# A nanobody against a bacterial acylphosphatase

Target, a bacterial acylphosphatase: MKSVRATVRIKGRVQGVNFRYFTQRTACQHGITGWVRNLPDGDVEALFEGTQSAVQAVIDWCRSGPAAAQVDELLIDWEDFRGEFDSFEVHR

Starting binder, a 126-residue nanobody (VHH): EVQLVESGGGLVQPGGSLRLSCAASGRIHTLYVMAWYRQAPGKGRELVAGIIFDGSTEYADSVKGRFTISRDNAKNTLYLQMNSLRPEDTAVYYCAANNRVRDGFKFSDLGLYKYWGQGTLVTVSS

Folding the sequences together gives this model.
């Protein structure tokens, strides 16, 4: 019911393992909008908007990520929902 | 960018009640984790109670059943209802919060909280 927004920074061996593709697929399965991108320092960053339960589900998935990834740490910035996006995009 | 201001402290007799308030400037519902801490003279700060935005709470054993933490998003206010007060509850009470968390955090981790109020004194004495 409650809509939320979270920015998640994903640390570990997370680039070059299709993390962004699988994040997009998972986000779409849960009706989540926002984006995901690789950062220059090797981390992945994502922004999720959606219901509280759906955003939490995608974050839960991010703890493991795709099979080839090694996720060491998640930092989660919770924010007010803004309704900013109509899709979930992979950014370069 | 978030400021926290506590109020409601004072002098009360044992067995009495007080309600502490913490007014947050900004969007209180974006503060994922909020907590009350207290510091008695000569002691460190200790967790009293914590709450996250989904309503889940945690209490120190010493206050379970006597204190209730709550939040009111419409008023941007965190509350602590303190009942059956005891002299050992005498302390400065602090409001603490953060919108950023490391996954797997504990409410008792002082480093979790970015924002702190200046405190309100509660004295429980005959």
């Amino acid at each position: 019911m409650k809509s939320v927004r979270a920015t998640v920074r994903i640390k570990g061996r997370v680039q070059g393992v299709n993390f962004r593709y699988f994040t997009q697929r998972t986000a779409c399965q849960h009706g989540i909008t926002g984006w995901v991108r690789n950062l220059p320092d090797g981390d992945v960053e994502a922004l999720f908007e959606g219901t509280q339960s759906a955003v939490q589900a995608v974050i839960d998935w991010c703890r493991s990520g795709p099979a080839a990834a090694q996720v060491d740490e998640l930092l989660i910035d919770w924010e007010d929902f803004r309704g900013e996006f109509d899709s979930f995009e992979v950014h370069r | 960018e978030v400021q926290l201001v506590e109020s409601g402290g004072g002098l009360v007799q044992p067995g009495g009640s007080l309600r502490l308030s913490c007014a947050a400037s900004g969007r209180i519902h974006t503060l994922y984790v909020m907590a009350w801490y207290r510091q008695a003279p000569g002691k460190g700060r200790e967790l009293v109670a914590g709450i996250i935005f989904d309503g889940s709470t945690e209490y120190a054993d010493s206050v379970k059943g006597r204190f209730t933490i709550s939040r009111d998003n419409a008023k941007n206010t965190l509350y602590l209802q303190m009942n059956s007060l005891r002299p050992e509850d005498t302390a400065v009470y602090y409001c603490a919060a953060n919108n950023r968390v490391r996954d797997g955090f504990k409410f008792s981790d002082l480093g979790l909280y970015k924002y702190w109020g200046q405190g309100t004194l509660v004295t429980v004495s005959s």

The site centred on the target's β-strand from Glu73 to Glu79, with Gln52 and Arg63 contributed by helical structure nearby. In the binder's CDR3 loop, Asn99, Val101 and Asp103 formed backbone hydrogen bonds with target Trp78, Ile76 and Leu74, respectively. CDR1 lay against the end of the strand, and CDR2 met target Gln52. Residues are numbered sequentially along each chain, not by an antibody scheme.

All structures and effects described here were predicted by computation, and none was measured. Each candidate was built from the running best, initially the starting binder, and ranked against it.

## The target strand and the loops around it

The first candidate combined p.Phe53Ile and p.Val101Asp. Binder Phe53 had rested against target Gln52, and Val101 had shared a backbone hydrogen bond with target Ile76. With these mutations, the binder was predicted to hold the target far less firmly. No reliable bound structure emerged. A carboxylate at position 101 may have been costly beside the nonpolar Ile76, but neither mutation was tested alone.

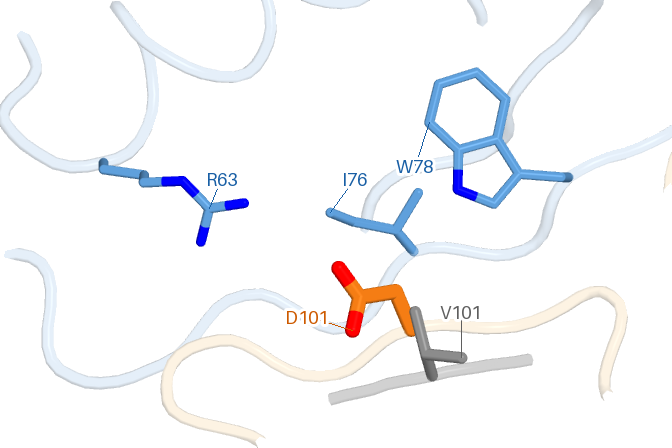
The binder's p.Val101Asp, with the old side chain in gray, the new one in orange, and target Arg63, Ile76 and Trp78 in blue. These views use one predicted model apiece and draw its polar contacts as dashes; the text follows the consensus of the predictions, so the two can differ.

The next candidate carried p.Arg100Asn. Binder Arg100 had lain against target Asp77 and formed a salt bridge with it. Relative to the running best, the mutation was judged likely to be very detrimental to binding. The binder could not be placed with confidence, so the explanation rested on the old contacts: a short, neutral asparagine presumably could not replace an arginine facing an acidic strand.

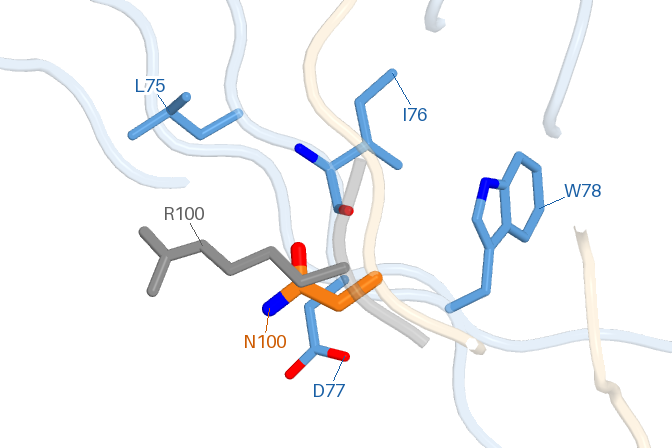
The binder's p.Arg100Asn beside target Leu75, Ile76, Asp77 and Trp78.

Another candidate paired p.Thr30Arg with p.Val101Trp. Binder Thr30 had touched target Glu79, while the Val101 backbone had paired with target Ile76. Provided both mutations were present, the binder's hold was expected to loosen greatly. The modelled complex was too uncertain to show new contacts. Either large side chain might have crowded the interface, and the starting binder remained the running best.

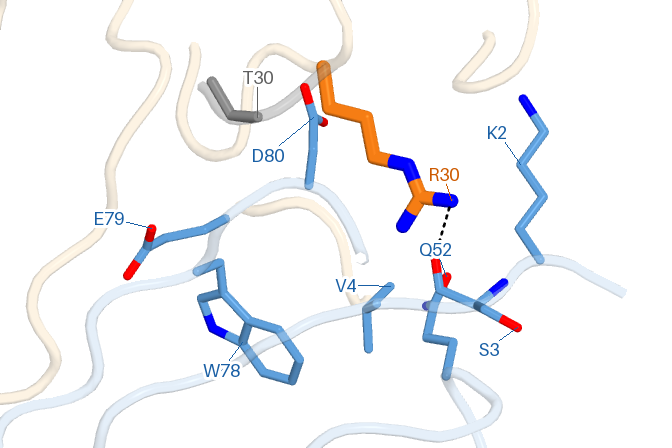
The binder's p.Thr30Arg, shown with target residues including Lys2, Val4, Trp78, Glu79 and Asp80.

The mutations p.Thr30Ile and p.Phe53Leu changed the binder residues that had touched target Glu79 and Gln52, respectively. When they were put into the binder, predicted affinity rose. Ile30 kept the contact with Glu79 and also reached target Val4, Trp78 and Asp80, while Leu53 still met Gln52. Broader nonpolar packing at position 30 was a plausible reason, although its share could not be separated from that of Leu53. Both mutations were carried forward.

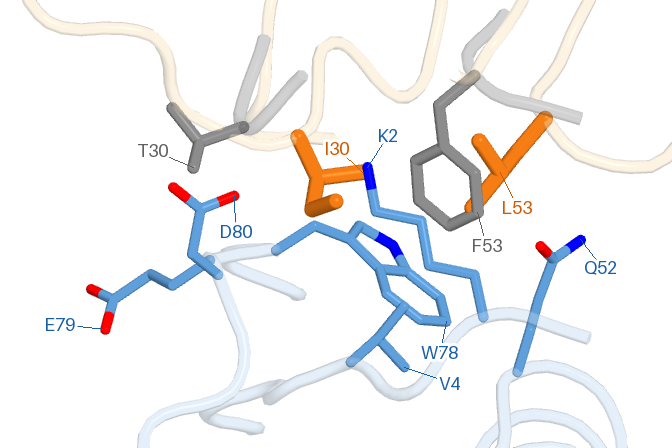
The binder's p.Thr30Ile and p.Phe53Leu with target Lys2, Val4, Gln52, Trp78, Glu79 and Asp80.

On that background came p.Leu53Ile and p.Arg100Tyr. Binder Leu53 had contacted target Gln52, and Arg100 had made its salt bridge with target Asp77. Introducing the pair sharply decreased computed affinity and left no dependable binding geometry. As with asparagine, loss of the positive charge at position 100 could have been responsible, though the β-branched isoleucine at 53 might also have fitted poorly.

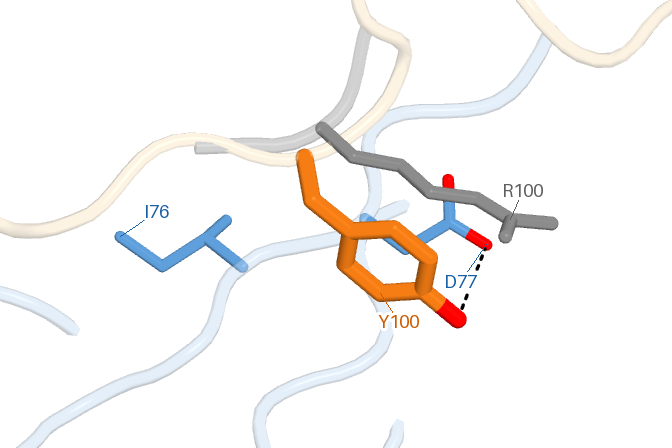
The binder's p.Arg100Tyr near target Ile76 and Asp77.

In CDR1, p.His29Ser replaced a histidine that had only grazed target Trp78, Glu79 and Asp80. The model indicated that the mutation strengthened the interface, and this candidate became the running best. Ser29 made only marginal contact with Trp78 and Asp80, and binder Ile30 ceased to lean on Trp78. These contacts did not explain the gain.

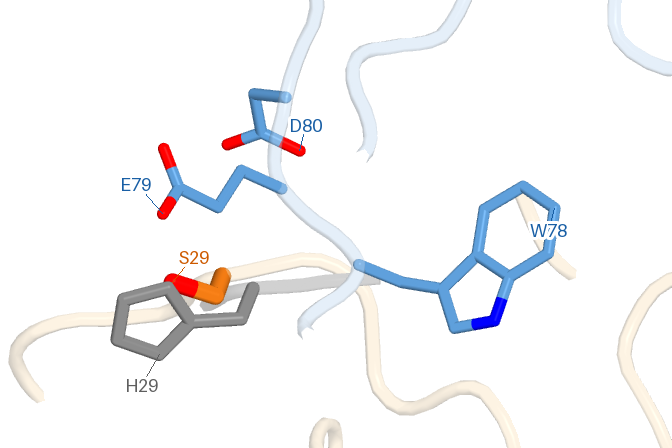
The binder's p.His29Ser alongside target Trp78, Glu79 and Asp80.

## CDR3 along the strand edge

The mutation p.Arg102Trp replaced a binder arginine that had packed against target Glu73 and Leu75 and formed a salt bridge with Glu73. With tryptophan there, the modelled binder held the target much less firmly. Trp102 retained only the Leu75 contact, and binder Arg100 also settled against Leu75. Nonpolar packing apparently could not make up for the missing charge pair.

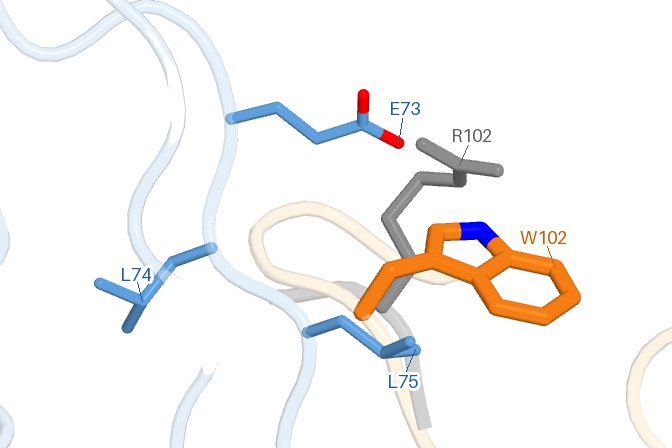
The binder's p.Arg102Trp with target Glu73, Leu74 and Leu75.

Next, p.Val101Tyr altered the binder residue whose backbone had bonded to target Ile76. The prediction marked it as likely detrimental to binding relative to the running best. The binder shifted, and the Tyr101 backbone paired with target Trp78 instead. Binder Ile30 traded target Val4, Glu79 and Asp80 for Lys2, while binder Tyr32 gained contact with Val4 and a hydrogen bond to the Glu79 backbone. The ring probably did not fit the original strand alignment, a reminder that side chains can matter even where the bonds come from the backbone.

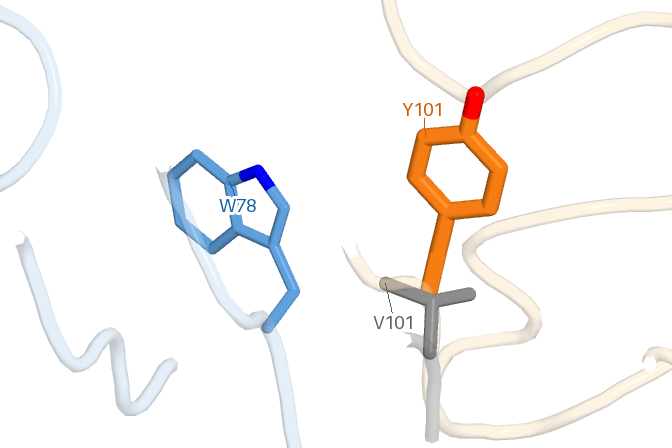
The binder's p.Val101Tyr near target Trp78, with the old binder laid onto the new pose.

The following candidate carried p.Asn99Ser. Besides pairing backbones with target Trp78, binder Asn99 had used its side chain to hydrogen-bond to target Asp77 and the Trp78 backbone. Provided serine was present, the binder's hold was expected to loosen. Ser99 kept only the backbone pairing. Elsewhere, binder Ile30 regained Trp78 and the Leu53 backbone bonded to target Gln52. Serine was probably too short to reproduce the bonds of the asparagine amide.

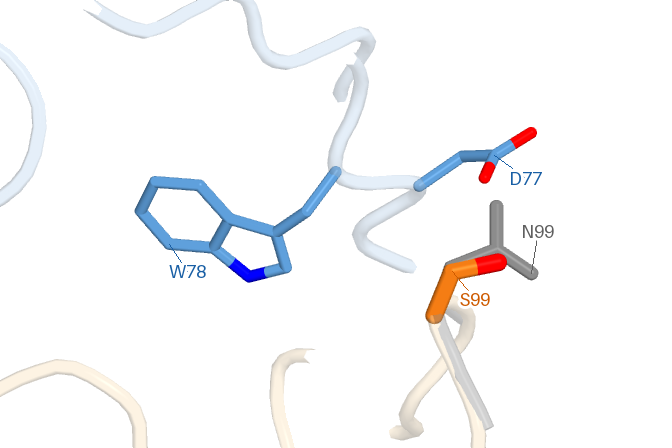
The binder's p.Asn99Ser opposite target Asp77 and Trp78.

The pair p.Arg102Gly and p.Asp103Leu changed adjacent charged residues. Binder Arg102 had formed a salt bridge with target Glu73, and Asp103 had formed one with target Arg63 while also contacting Leu74. When both mutations were put in, predicted affinity fell steeply. Gly102 merely brushed target Leu74 and Leu75. Leu103 preserved the packing on Arg63 and Leu74 and the backbone bond, but both salt bridges were gone. Binder Arg100 gained contact with target Leu75 and Asp77, while Asn99 lost its bond to Asp77. The missing charge pairs were a likely cause, perhaps compounded by the flexibility of glycine.

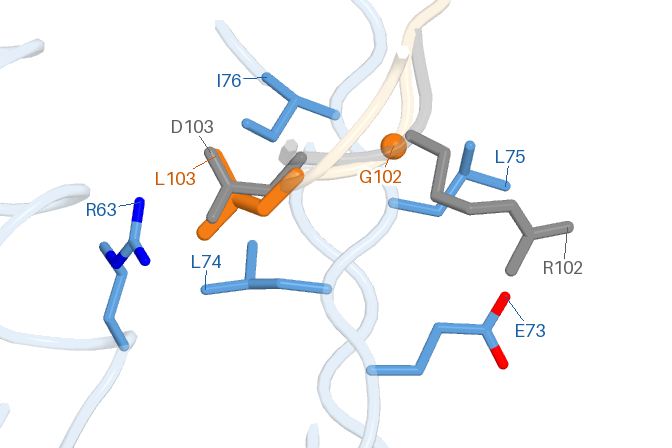
The binder's p.Arg102Gly and p.Asp103Leu with target Arg63 and Glu73 through Ile76.

The mutation p.Asn99Leu replaced the binder amide that had bonded to target Asp77 and Trp78 with a nonpolar group of similar size. Introducing it greatly decreased computed affinity, and no trustworthy arrangement of the complex was found. Taken with the serine result, this suggested that position 99 needed both reach and hydrogen-bonding ability. The running best stayed as it was.

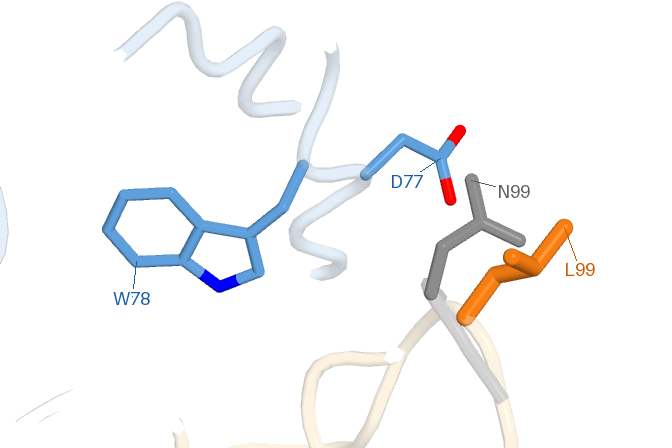
The binder's p.Asn99Leu next to target Asp77 and Trp78.

## CDR1 at the end of the strand

The next candidate carried p.Ile30Tyr, at a position where binder Ile30 had touched target Val4, Glu79 and Asp80. According to the model, the mutation strengthened the interface, and it was carried forward. Tyr30 lay against target Lys2, Val4, Trp78 and Glu79 and hydrogen-bonded to the Glu79 backbone. Binder Ser29 now bonded to target Asp80 through both backbone and side chain, while Asn99 gained packing on Trp78 and gave up its bond to Asp77. Tyrosine seemed to suit this mixed surface by offering a broad ring together with a polar hydroxyl.

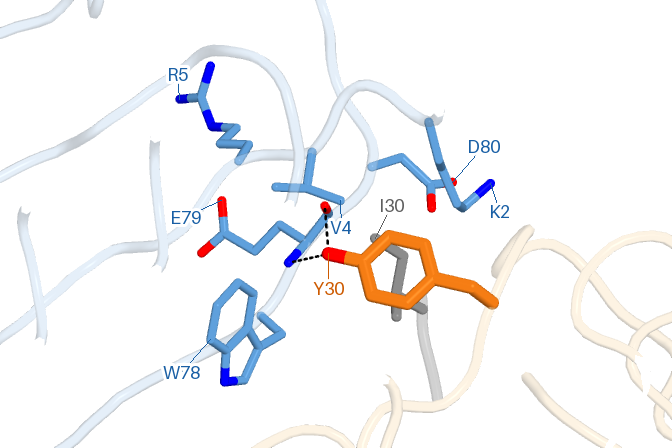
The binder's p.Ile30Tyr among target Lys2, Val4, Arg5, Trp78, Glu79 and Asp80.

Nearby, p.Ile28Thr changed a binder residue that had made only glancing contact with target Asp80. With this mutation, the binder was predicted to hold the target far less firmly. Thr28 was just as peripheral, but its neighbours changed. Ser29 lost its backbone bond to Asp80, and Tyr30 lost target Val4 and the bond to Glu79. New contacts formed from Tyr30 to Asp80 and from binder Arg100 to target Asp77. Ile28 may therefore have acted indirectly, by supporting the shape of CDR1.

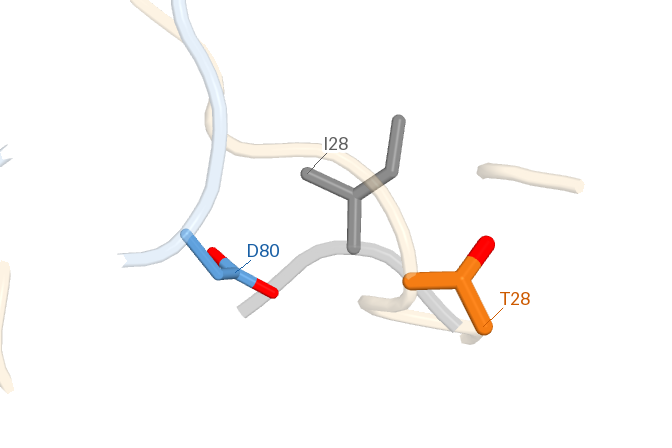
The binder's p.Ile28Thr near target Asp80, with the old binder superimposed on the new pose.

## The two ends of the interface

In CDR3, p.Arg102Tyr replaced the arginine that had lain across target Leu75 and paired with Glu73. Relative to the running best, it was predicted to be highly detrimental to binding. The binder's position was too uncertain for contacts to be assigned. As with tryptophan, a neutral ring was presumably no substitute for a positive charge beside Glu73.

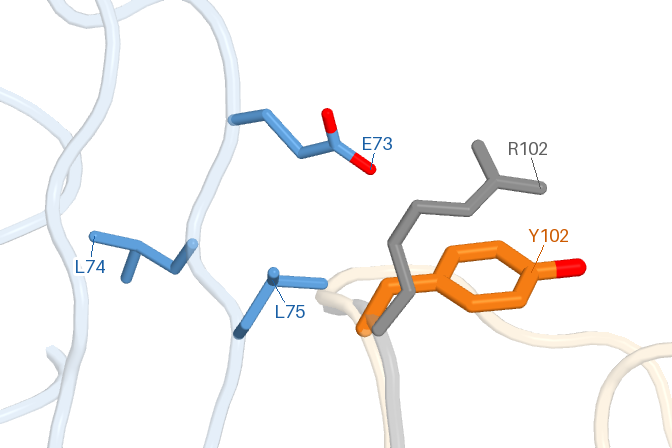
The binder's p.Arg102Tyr beside target Glu73, Leu74 and Leu75.

Another candidate combined p.Arg102Leu and p.Asp103Thr, replacing the binder's salt-bridge partners for target Glu73 and Arg63. Provided both were present, the hold was expected to loosen drastically. No convincing complex was obtained. The result again fitted a need for complementary charges here, without showing how much each mutation cost.

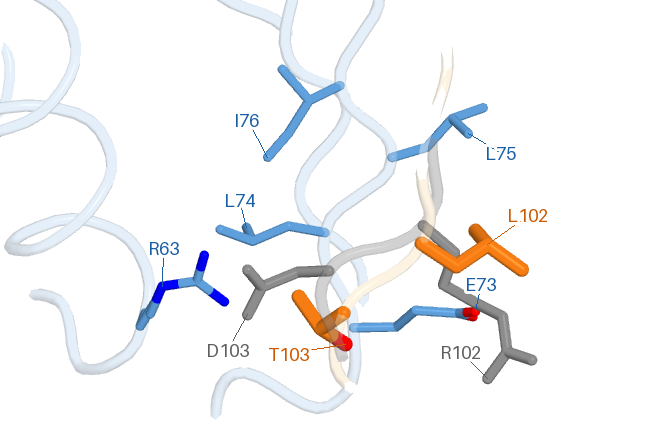
The binder's p.Arg102Leu and p.Asp103Thr with target Arg63 and Glu73 through Ile76.

The mutations p.Tyr30Leu and p.Asp103Asn altered both ends of the interface. Binder Tyr30 had covered target Lys2, Val4, Trp78 and Glu79, while Asp103 had engaged target Arg63 and Leu74. When the pair was put in, modelled affinity fell. Leu30 touched only Trp78 and Glu79 and made no hydrogen bond. Asn103 kept its Leu74 contacts and added a bond to that residue's backbone, but lost Arg63. Also lost were binder Ser29's backbone bond to target Asp80 and the packing of binder Asn99 on Trp78 and Arg102 on Glu73. Reduced CDR1 contact, the missing salt bridge or both could have explained the decline.

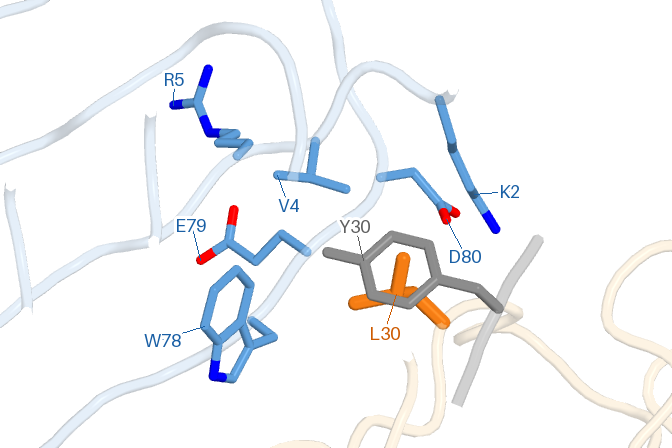
The binder's p.Tyr30Leu among target Lys2, Val4, Arg5, Trp78, Glu79 and Asp80.

## The interface as a whole

The best candidate overall carried p.His29Ser, p.Thr30Tyr and p.Phe53Leu relative to the starting binder. It ranked far above the start, and its interface was predicted with confidence.

Its sequence: EVQLVESGGGLVQPGGSLRLSCAASGRISYLYVMAWYRQAPGKGRELVAGIILDGSTEYADSVKGRFTISRDNAKNTLYLQMNSLRPEDTAVYYCAANNRVRDGFKFSDLGLYKYWGQGTLVTVSS

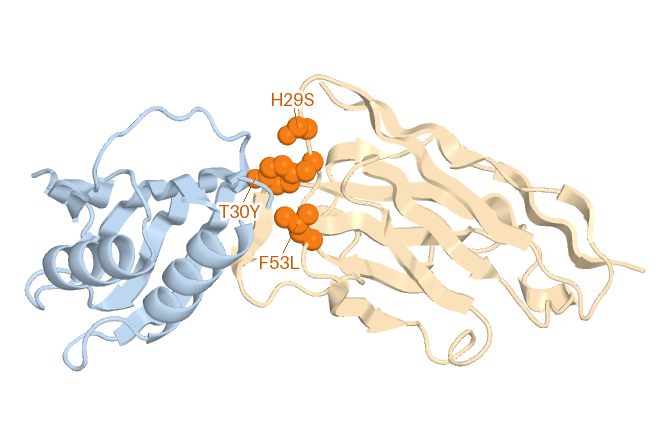
The whole final complex, with the target in pale blue, the binder in pale orange and the side chains that differ from the start as orange spheres.

The predictions favored a binder whose CDR3 backbone paired with target Leu74, Ile76 and Trp78, with a hydrogen-bonding asparagine at binder position 99 and a compact valine at 101. They also favored complementary charges, with Arg102 facing target Glu73 and Asp103 facing target Arg63, although Asp103 was never mutated alone. Binder Arg100 appeared worth keeping, even though its early salt bridge to target Asp77 was not among the final contacts.

In CDR1, the predictions favored tyrosine at 30 for packing and hydrogen bonding, a small polar serine at 29 beside target Asp80, and isoleucine over threonine at 28. Binder Tyr32 on target Trp78 and Leu53 on target Gln52 completed the interface, though neither was tested in isolation. The changes to avoid, by these predictions, were neutralizing the CDR3 charges, removing the amide at 99, placing a bulky ring or possibly an acid at 101, and swapping a peripheral residue such as Ile28 without considering the loop around it.